The target was a DUF192 domain-containing protein from Pseudomonadota. Its site combined several strands with the neighboring loops, and the binder was a nanobody. All effects on binding described here were estimated from computed structures, and none was tested by experiment.

Target sequence: MRRGVILRGGVPIVPLAWRADRPWSRMRGLLGRARLADGARQALWLVPCGSVHTAGMGYPLDIVFLDRGGRVLDCCEGVRPWRMRLGRGAHQTVEMAPGGIAALGPVRGEEWQWLRSEP

Starting nanobody sequence: QVQLVETGGGLVQPGGSLRLSCTASGFTLRDYWMNWVRQAPGKGLEWLSGIFFGGGFISYADSVKGRFTISRDNAKNTLYLQMNSLQPDDTAVYFCARLVVDFPGDKGKDEDYWGQGTQVTVSS

The two are predicted to dock like this:
């Protein structure tokens, strides 16, 4: 996975976001990975990804579904472990620990971008 | 009404294969998110694989990818797990589970359902 930041309208909103762009990693989300920091400090950006499952996780997730261009389609706060969520029309998905959606207040239609950062 | 019954467990040597079956009753298996989950002695639940919809969404845990294959037979209302290259670390009780899928705007009124499990033991 590659490290970067998430921008909203050119403004940084998540200072550390890992991008996974291999097909096989999209459906797992954070399964078996270290827990992200609570709130909007860290995120996982999944491309391509239109659905997320939390099977086997020990904590809930905040999930933002994006279209192909990075436009917010839907937000799901506190998705419990052992669940699947589908994002109608989604091509990208952002996962955060609990509190990320509350901190960022995503609005349907706003544009998010992931930019690679240097080590 | 809803029942899931796992069969096909047993004792197998390292490197061997087993096929588990999960027969569903009280619902049409094809329409649900069906999963295999295992629990090794003294360990928590480990999700292995899931299949959803008409088979368009299949996923595997990294620990079993390439060795295990999930499939189903809609005519028999039966879910399968083909397990190859079994190792002692695969020793566990294996469960079939129907887990809830939440759609946009739908809070999900269904419940999770689990089978009783079938023991798989991999040993010389």
């Amino acid at each position: 996975m590659r490290r970067g930041v998430i921008l909203r309208g050119g403004v940084p909103i998540v200072p550390l976001a890992w991008r996974a762009d291999r097909p096989w990693s999209r459906m797992r989300g954070l399964l078996g990975r270290a827990r992200l920091a609570d709130g909007a400090r860290q995120a996982l950006w999944l491309v391509p990804c239109g659905s997320v499952h939390t099977a086997g996780m020990g904590y809930p997730l905040d999930i933002v579904f994006l279209d192909r261009g990075g436009r917010v389609l839907d937000c799901c706060e506190g998705v419990r472990p052992w669940r699947m969520r589908l994002g109608r029309g989604a091509h990208q998905t952002v996962e955060m620990a609990p509190g990320g959606i509350a901190a960022l207040g995503p609005v349907r239609g706003e544009e998010w971008q992931w930019l690679r950062s240097e080590p | 009404q809803v029942q899931l019954v796992e069969t096909g467990g047993g004792l197998v040597q390292p490197g061997g294969s087993l096929r588990l079956s999960c027969t569903a009753s009280g619902f049409t298996l094809r329409d649900y998110w069906m999963n295999w989950v295992r629990q090794a002695p003294g360990k928590g639940l480990e999700w292995l694989s899931g299949i959803f919809f008409g088979g368009g969404f299949i996923s595997y845990a990294d620990s079993v990818k390439g060795r295990f294959t999930i499939s189903r037979d809609n005519a028999k209302n039966t879910l399968y797990l083909q397990m190859n290259s079994l190792q002692p670390d695969d020793t566990a009780v294996y469960f079939c589970a129907r887990l809830v899928v939440d759609f946009p705007g739908d809070k999900g009124k269904d419940e999770d359902y689990w089978g009783q499990g079938t023991q798989v033991t991999v040993s010389s």

Residues are numbered sequentially along each chain, without an antibody scheme. In the starting model, the nanobody's CDR3 lay along target residues Arg83 to Leu86. Trp33 of CDR1 and Phe52 of CDR2 met target Met84, while framework residues Val37, Leu45 and Trp47 surrounded target Trp82. Each nanobody mutant was compared with its parent, the best design up to that point.

The CDR3 mutant Val100Pro/Asp112Val ranked higher and became the parent. Pro100 still rested on target Arg83 and added a backbone hydrogen bond to target Met84. Position 112 lost its salt bridge to Arg83, but binder Asp102 formed one instead, and framework Trp114 reached target Trp82.

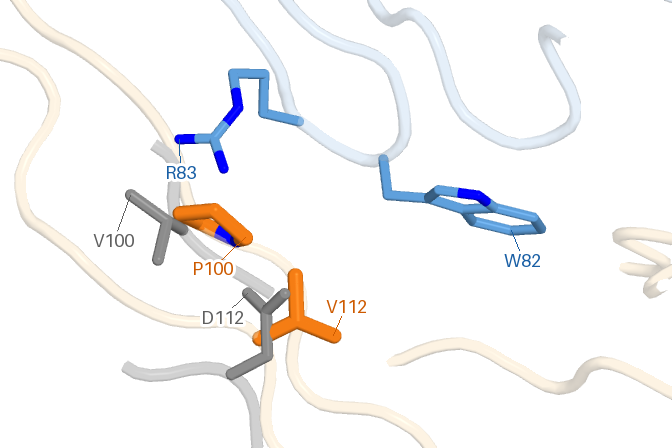
Val100Pro/Asp112Val is shown beside target Trp82 and Arg83, with old side chains gray, new ones orange and target residues blue. These views use one predicted model apiece and draw its polar contacts as dashes; the description keeps to bonds found in a majority of the models.

Phe52Trp/Pro100Val/Val101Tyr/Asp106Tyr was predicted to bind far worse and could not be placed reliably on the target. Binder Phe52 and Val101 had both touched target Met84, so larger rings may have crowded it, although no single mutation could be blamed.

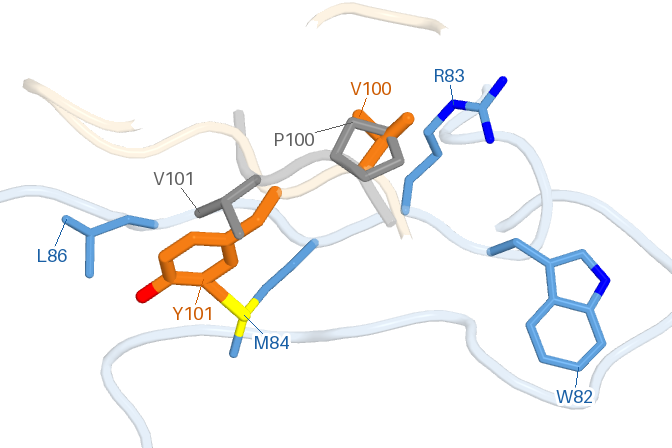
Pro100Val and Val101Tyr are shown with target Trp82, Arg83, Met84 and Leu86.

Trp33Asp/Phe52Tyr also ranked far lower, with no dependable binding geometry. The parent's Trp33 had spanned target His53, Ala55, Arg83 and Met84, a surface that a short, charged aspartate probably could not cover. The added hydroxyl at binder position 52 may also have mattered.

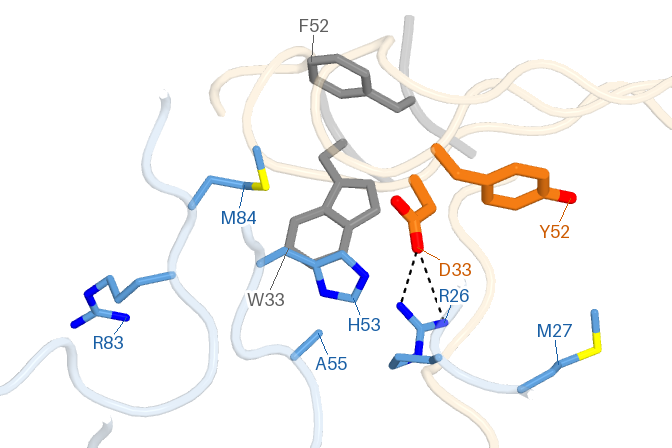
Trp33Asp/Phe52Tyr is shown near target His53, Ala55, Arg83 and Met84.

Trp33Gln/Phe52Leu/Phe103Gln/Pro104Glu greatly underperformed in silico, and its orientation was uncertain. It removed three aromatic side chains from the interface, including Phe103 against target Leu86, which plausibly cost too much nonpolar contact.

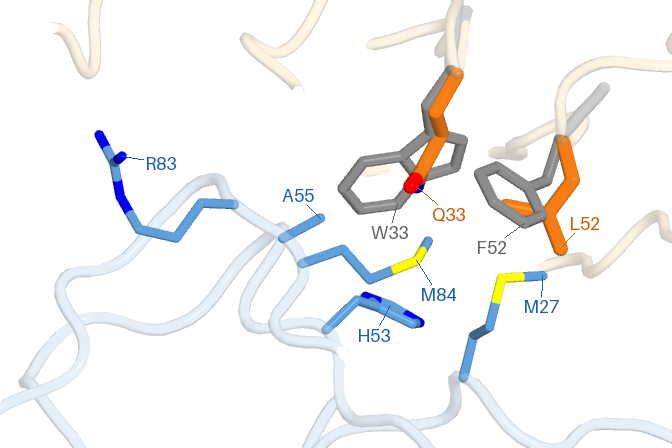
Trp33Gln and Phe52Leu are overlaid on the parent's pose near target Met27, His53, Ala55, Arg83 and Met84.

Lys109Asp, in CDR3, was more likely to bind, by the model, and was carried forward. Neither side chain touched the target steadily, but the nanobody shifted. Its Phe52, Phe103 and Pro104 gained contacts with target Leu86, Arg88 and Phe65, respectively, while Pro104 left Arg88 and binder Asp102 lost its salt bridge. Reversing the charge may have suited this arginine-rich site at a distance.

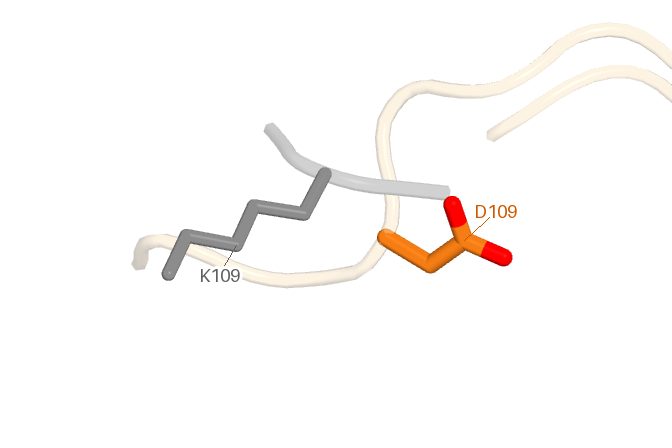
Lys109Asp is shown with no target residue close enough to draw.

The reversion Pro100Val ranked far below this new parent. Valine kept both the contact with target Arg83 and the backbone bond to target Met84, yet binder Phe52 lost its packing against Met84, and binder Asp110 its packing against Arg83. Because its ring restricts the backbone, proline probably served to hold CDR3 in a favorable shape.

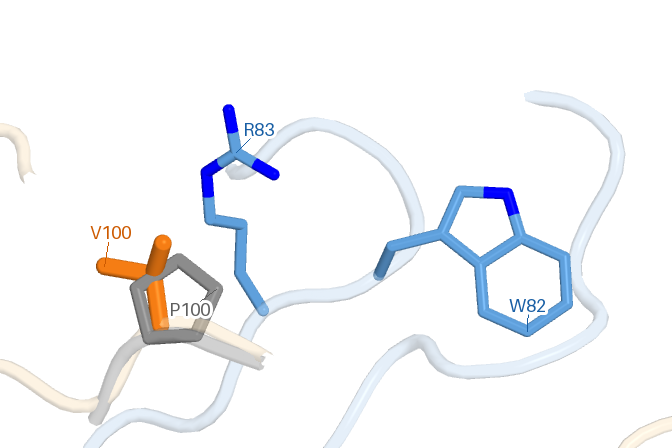
Pro100Val is shown beside target Trp82 and Arg83.

Leu99Phe was predicted to bind worse. Leucine at this CDR3 position had lain against target Trp82, and phenylalanine kept that contact while also reaching target Ala55. The contacts did not explain the decline, but they showed that touching more of the target need not help.

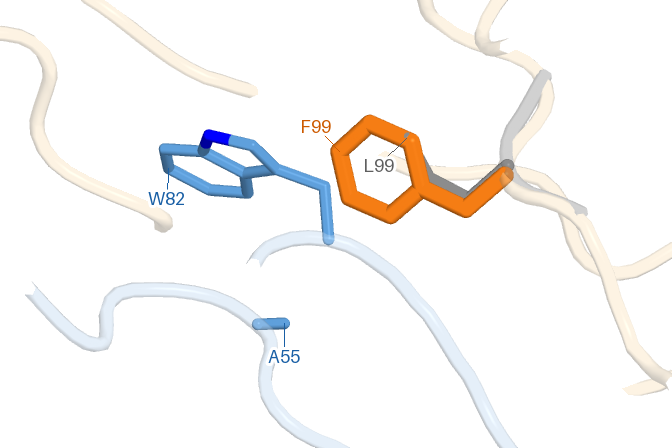
Leu99Phe is shown with target Ala55 and Trp82.

Phe103Tyr/Asp110Gly ranked about level with the parent and was not kept. Tyr103 preserved the contacts with target Leu86 and Arg88. Gly110 gave up salt bridges to target Arg80, Arg83 and Arg85 but retained a backbone hydrogen bond to Arg83. New bridges from binder Asp102 to Arg85 and binder Asp109 to Arg80 may have compensated.

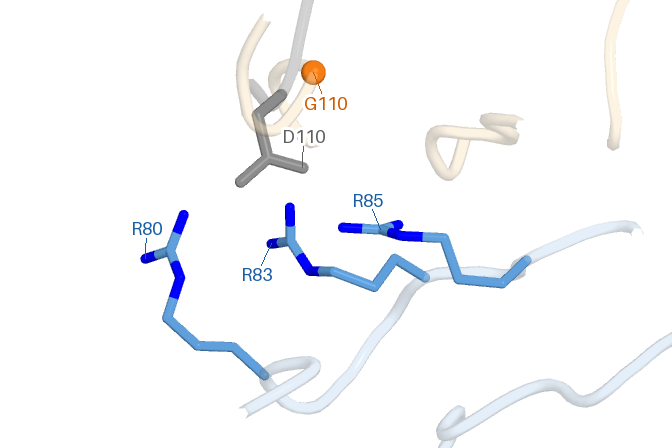
Asp110Gly is shown with target Arg80, Arg83 and Arg85.

Gly55Ile/Asp102Glu/Phe103Glu/Pro104Ala outperformed the parent in silico and replaced it. In CDR2, Ile55 reached target Met84 and Leu86 where glycine had made no steady contact, and Phe57 settled against target His53 and Met84, although Phe52 left Leu86. In CDR3, Glu102 and Glu103 formed salt bridges with target Arg85 and Arg88, respectively. Ala104 gained a backbone hydrogen bond to Leu86, plausibly because alanine has the amide hydrogen that proline lacks. The gain could be credited only to the set as a whole.

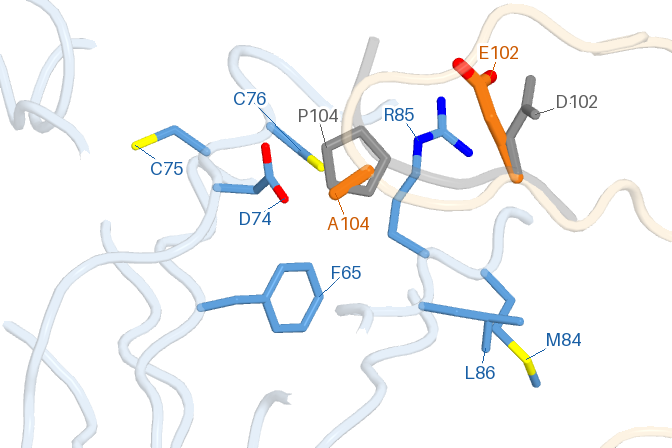
Pro104Ala and Asp102Glu are shown near target Phe65, Asp74, Met84, Arg85 and Leu86.

Trp33Ser was far less likely to bind, by the model, which found no convincing placement for it. This mutation isolated the CDR1 tryptophan and suggested that its broad ring, lying across target His53, Ala55, Arg83 and Met84, anchored the complex.

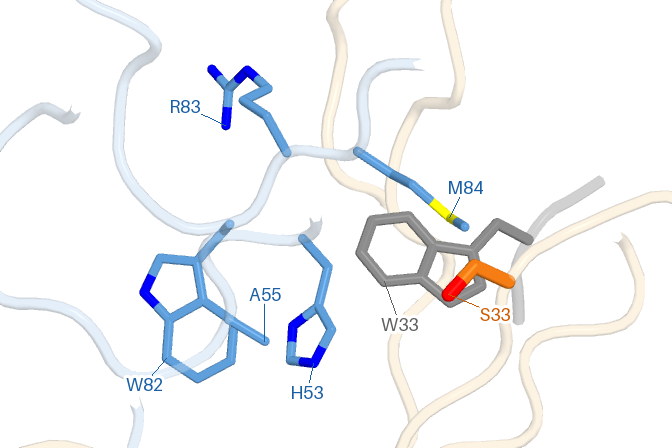
Trp33Ser is shown with target His53, Ala55, Trp82, Arg83 and Met84.

Phe57Asp/Leu99Tyr/Asp110Glu/Val112Phe ranked far lower and gave no trustworthy complex. It put a charge where binder Phe57 had met target His53 and Met84, and introduced two rings near target Trp82. Lost packing or crowding could have been responsible.

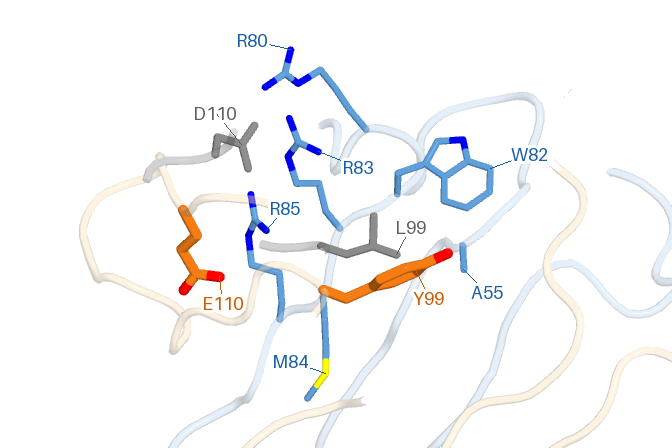
Asp110Glu and Leu99Tyr are shown near target Ala55, Arg80, Trp82, Arg83 and Arg85.

Ala104Met underperformed in silico. Methionine still touched target Asp74 but lost alanine's contact with target Phe65 and its backbone bond to target Leu86, and the bridge from binder Asp110 to target Arg85 also disappeared. The longer side chain probably pushed the loop away from the strand.

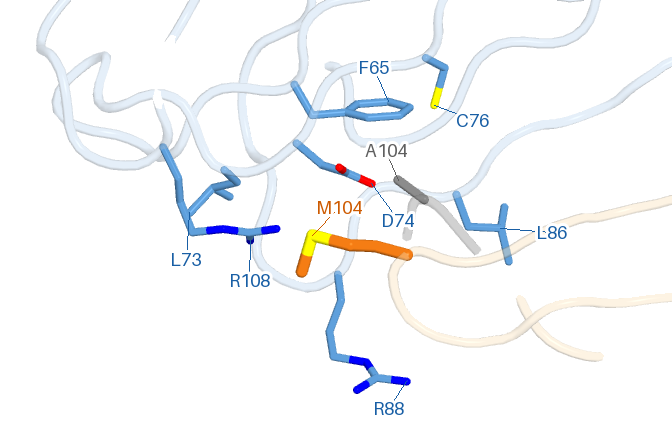
Ala104Met is shown near target Phe65, Asp74, Cys76 and Leu86.

Glu103Ala left predicted binding about unchanged, so the parent was retained. Alanine lost the salt bridge to target Arg88 and only grazed target Leu86, implying that the glutamate side chain had contributed little overall.

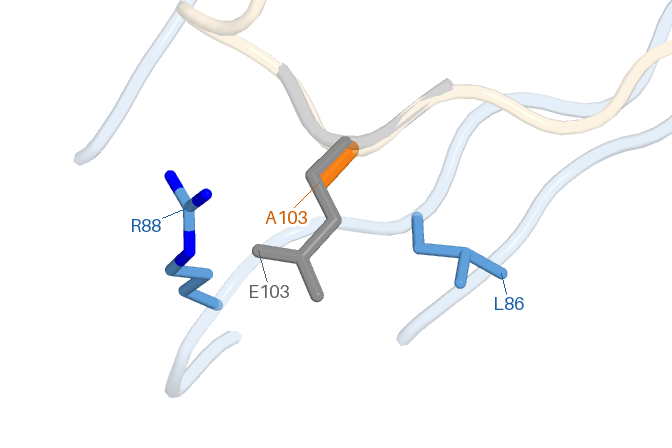
Glu103Ala is shown beside target Leu86 and Arg88.

Asp110Arg likewise ranked about the same and was not adopted. The charge reversal removed the salt bridges to target Arg80, Arg83 and Arg85, leaving the backbone hydrogen bond to Arg83. Surface salt bridges often barely repay the cost of displacing water, which may explain this tolerance.

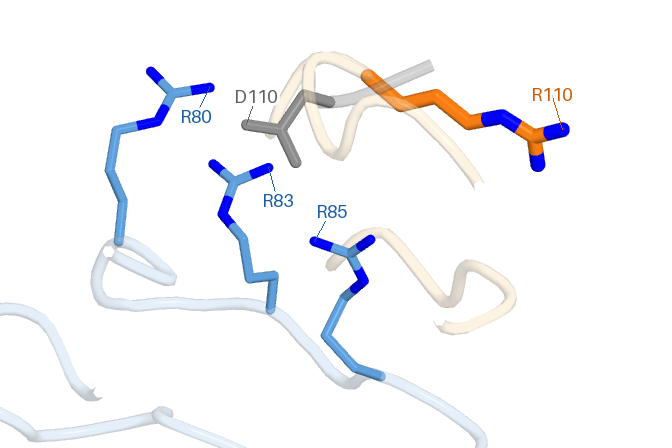
Asp110Arg is shown with target Arg80, Arg83 and Arg85.

Glu102Ile was predicted to bind better and became the parent. Isoleucine kept the backbone bonds to target Met84 and Leu86 and still lay against target Arg85, although the salt bridge was gone and framework Trp47 lost contact with target His53. Its beta-branched side chain favors an extended backbone and may have steadied the pairing with the target strand.

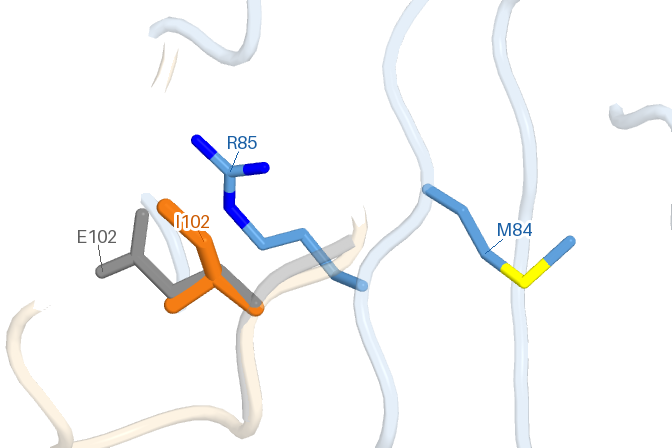
Glu102Ile is shown beside target Met84 and Arg85.

Leu99Val/Gly105Lys ranked far lower. Val99 kept the contact with target Trp82 and added target Arg83, while Lys105 pressed against target Asp74, which glycine had only brushed. These contacts did not account for the drop, though either mutation might have disturbed the shape of CDR3.

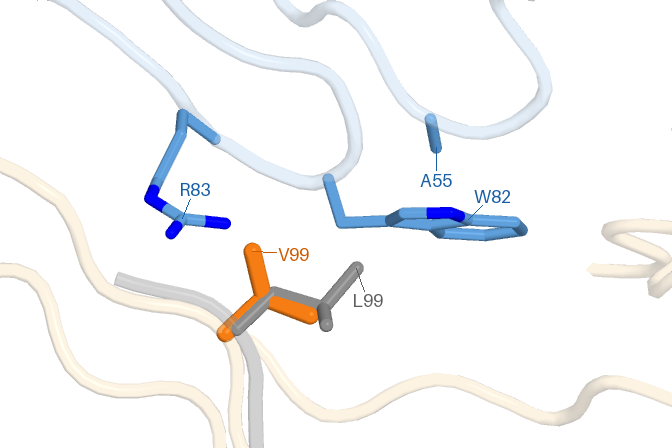
Leu99Val is shown with target Ala55, Trp82 and Arg83.

Pro100Val/Ala104Ser/Gly105Arg/Asp110Arg was predicted to bind far worse. Ser104 added hydrogen bonds to target Asp74 and Leu86, and Arg105 bridged to Asp74 but approached the like charge of target Arg108. Position 110 lost its salt bridges, while binder Asp109 gained bridges to target Arg80 and Arg83. Removing Pro100, already costly alone, was a likely contributor that the new polar contacts did not offset.

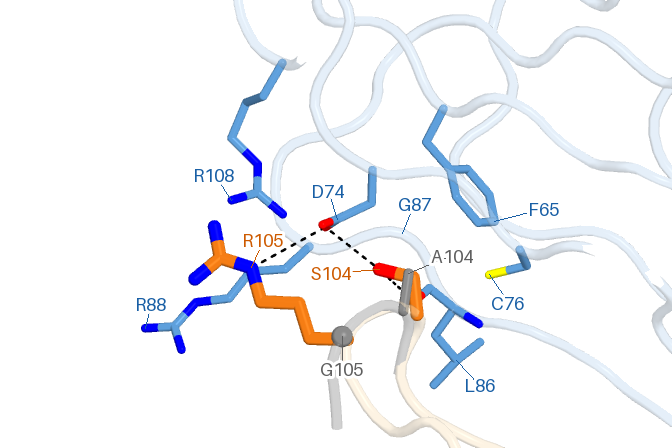
Ala104Ser and Gly105Arg are shown near target Phe65, Asp74, Leu86 and Arg108.

The best design was therefore the Glu102Ile mutant, which ranked far higher than the starting nanobody and had a confidently modeled interface. Relative to the start, it carried Gly55Ile/Val100Pro/Asp102Ile/Phe103Glu/Pro104Ala/Lys109Asp/Asp112Val.

Final nanobody sequence: QVQLVETGGGLVQPGGSLRLSCTASGFTLRDYWMNWVRQAPGKGLEWLSGIFFGIGFISYADSVKGRFTISRDNAKNTLYLQMNSLQPDDTAVYFCARLPVIEAGDKGDDEVYWGQGTQVTVSS

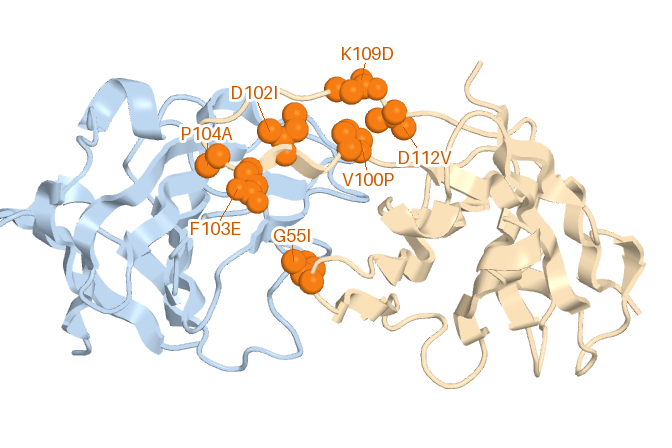
The final complex is shown with the target pale blue, the binder pale orange and side chains that differ from the start as orange spheres.

Against this target, the predictions favored a binder whose CDR3 paired, backbone to backbone, with target Met84 and Leu86. In that loop they preferred proline to valine at 100, isoleucine to glutamate at 102, a small alanine to methionine at 104, and aspartate to lysine at 109. Nonpolar packing surrounded this pairing. Binder Trp33 supplied a broad aromatic anchor, Leu99 and the framework enclosed target Trp82, and binder Phe52, Ile55 and Val101 covered the patch formed by Met84 and Leu86. The salt bridges from binder positions 102, 103 and 110 each appeared dispensable, despite the site's many arginines. The predictions argued against shrinking Trp33, giving up Pro100 or adding bulk at 99 or 104, and, less certainly, against a long basic side chain at 105, which was tried only alongside other mutations.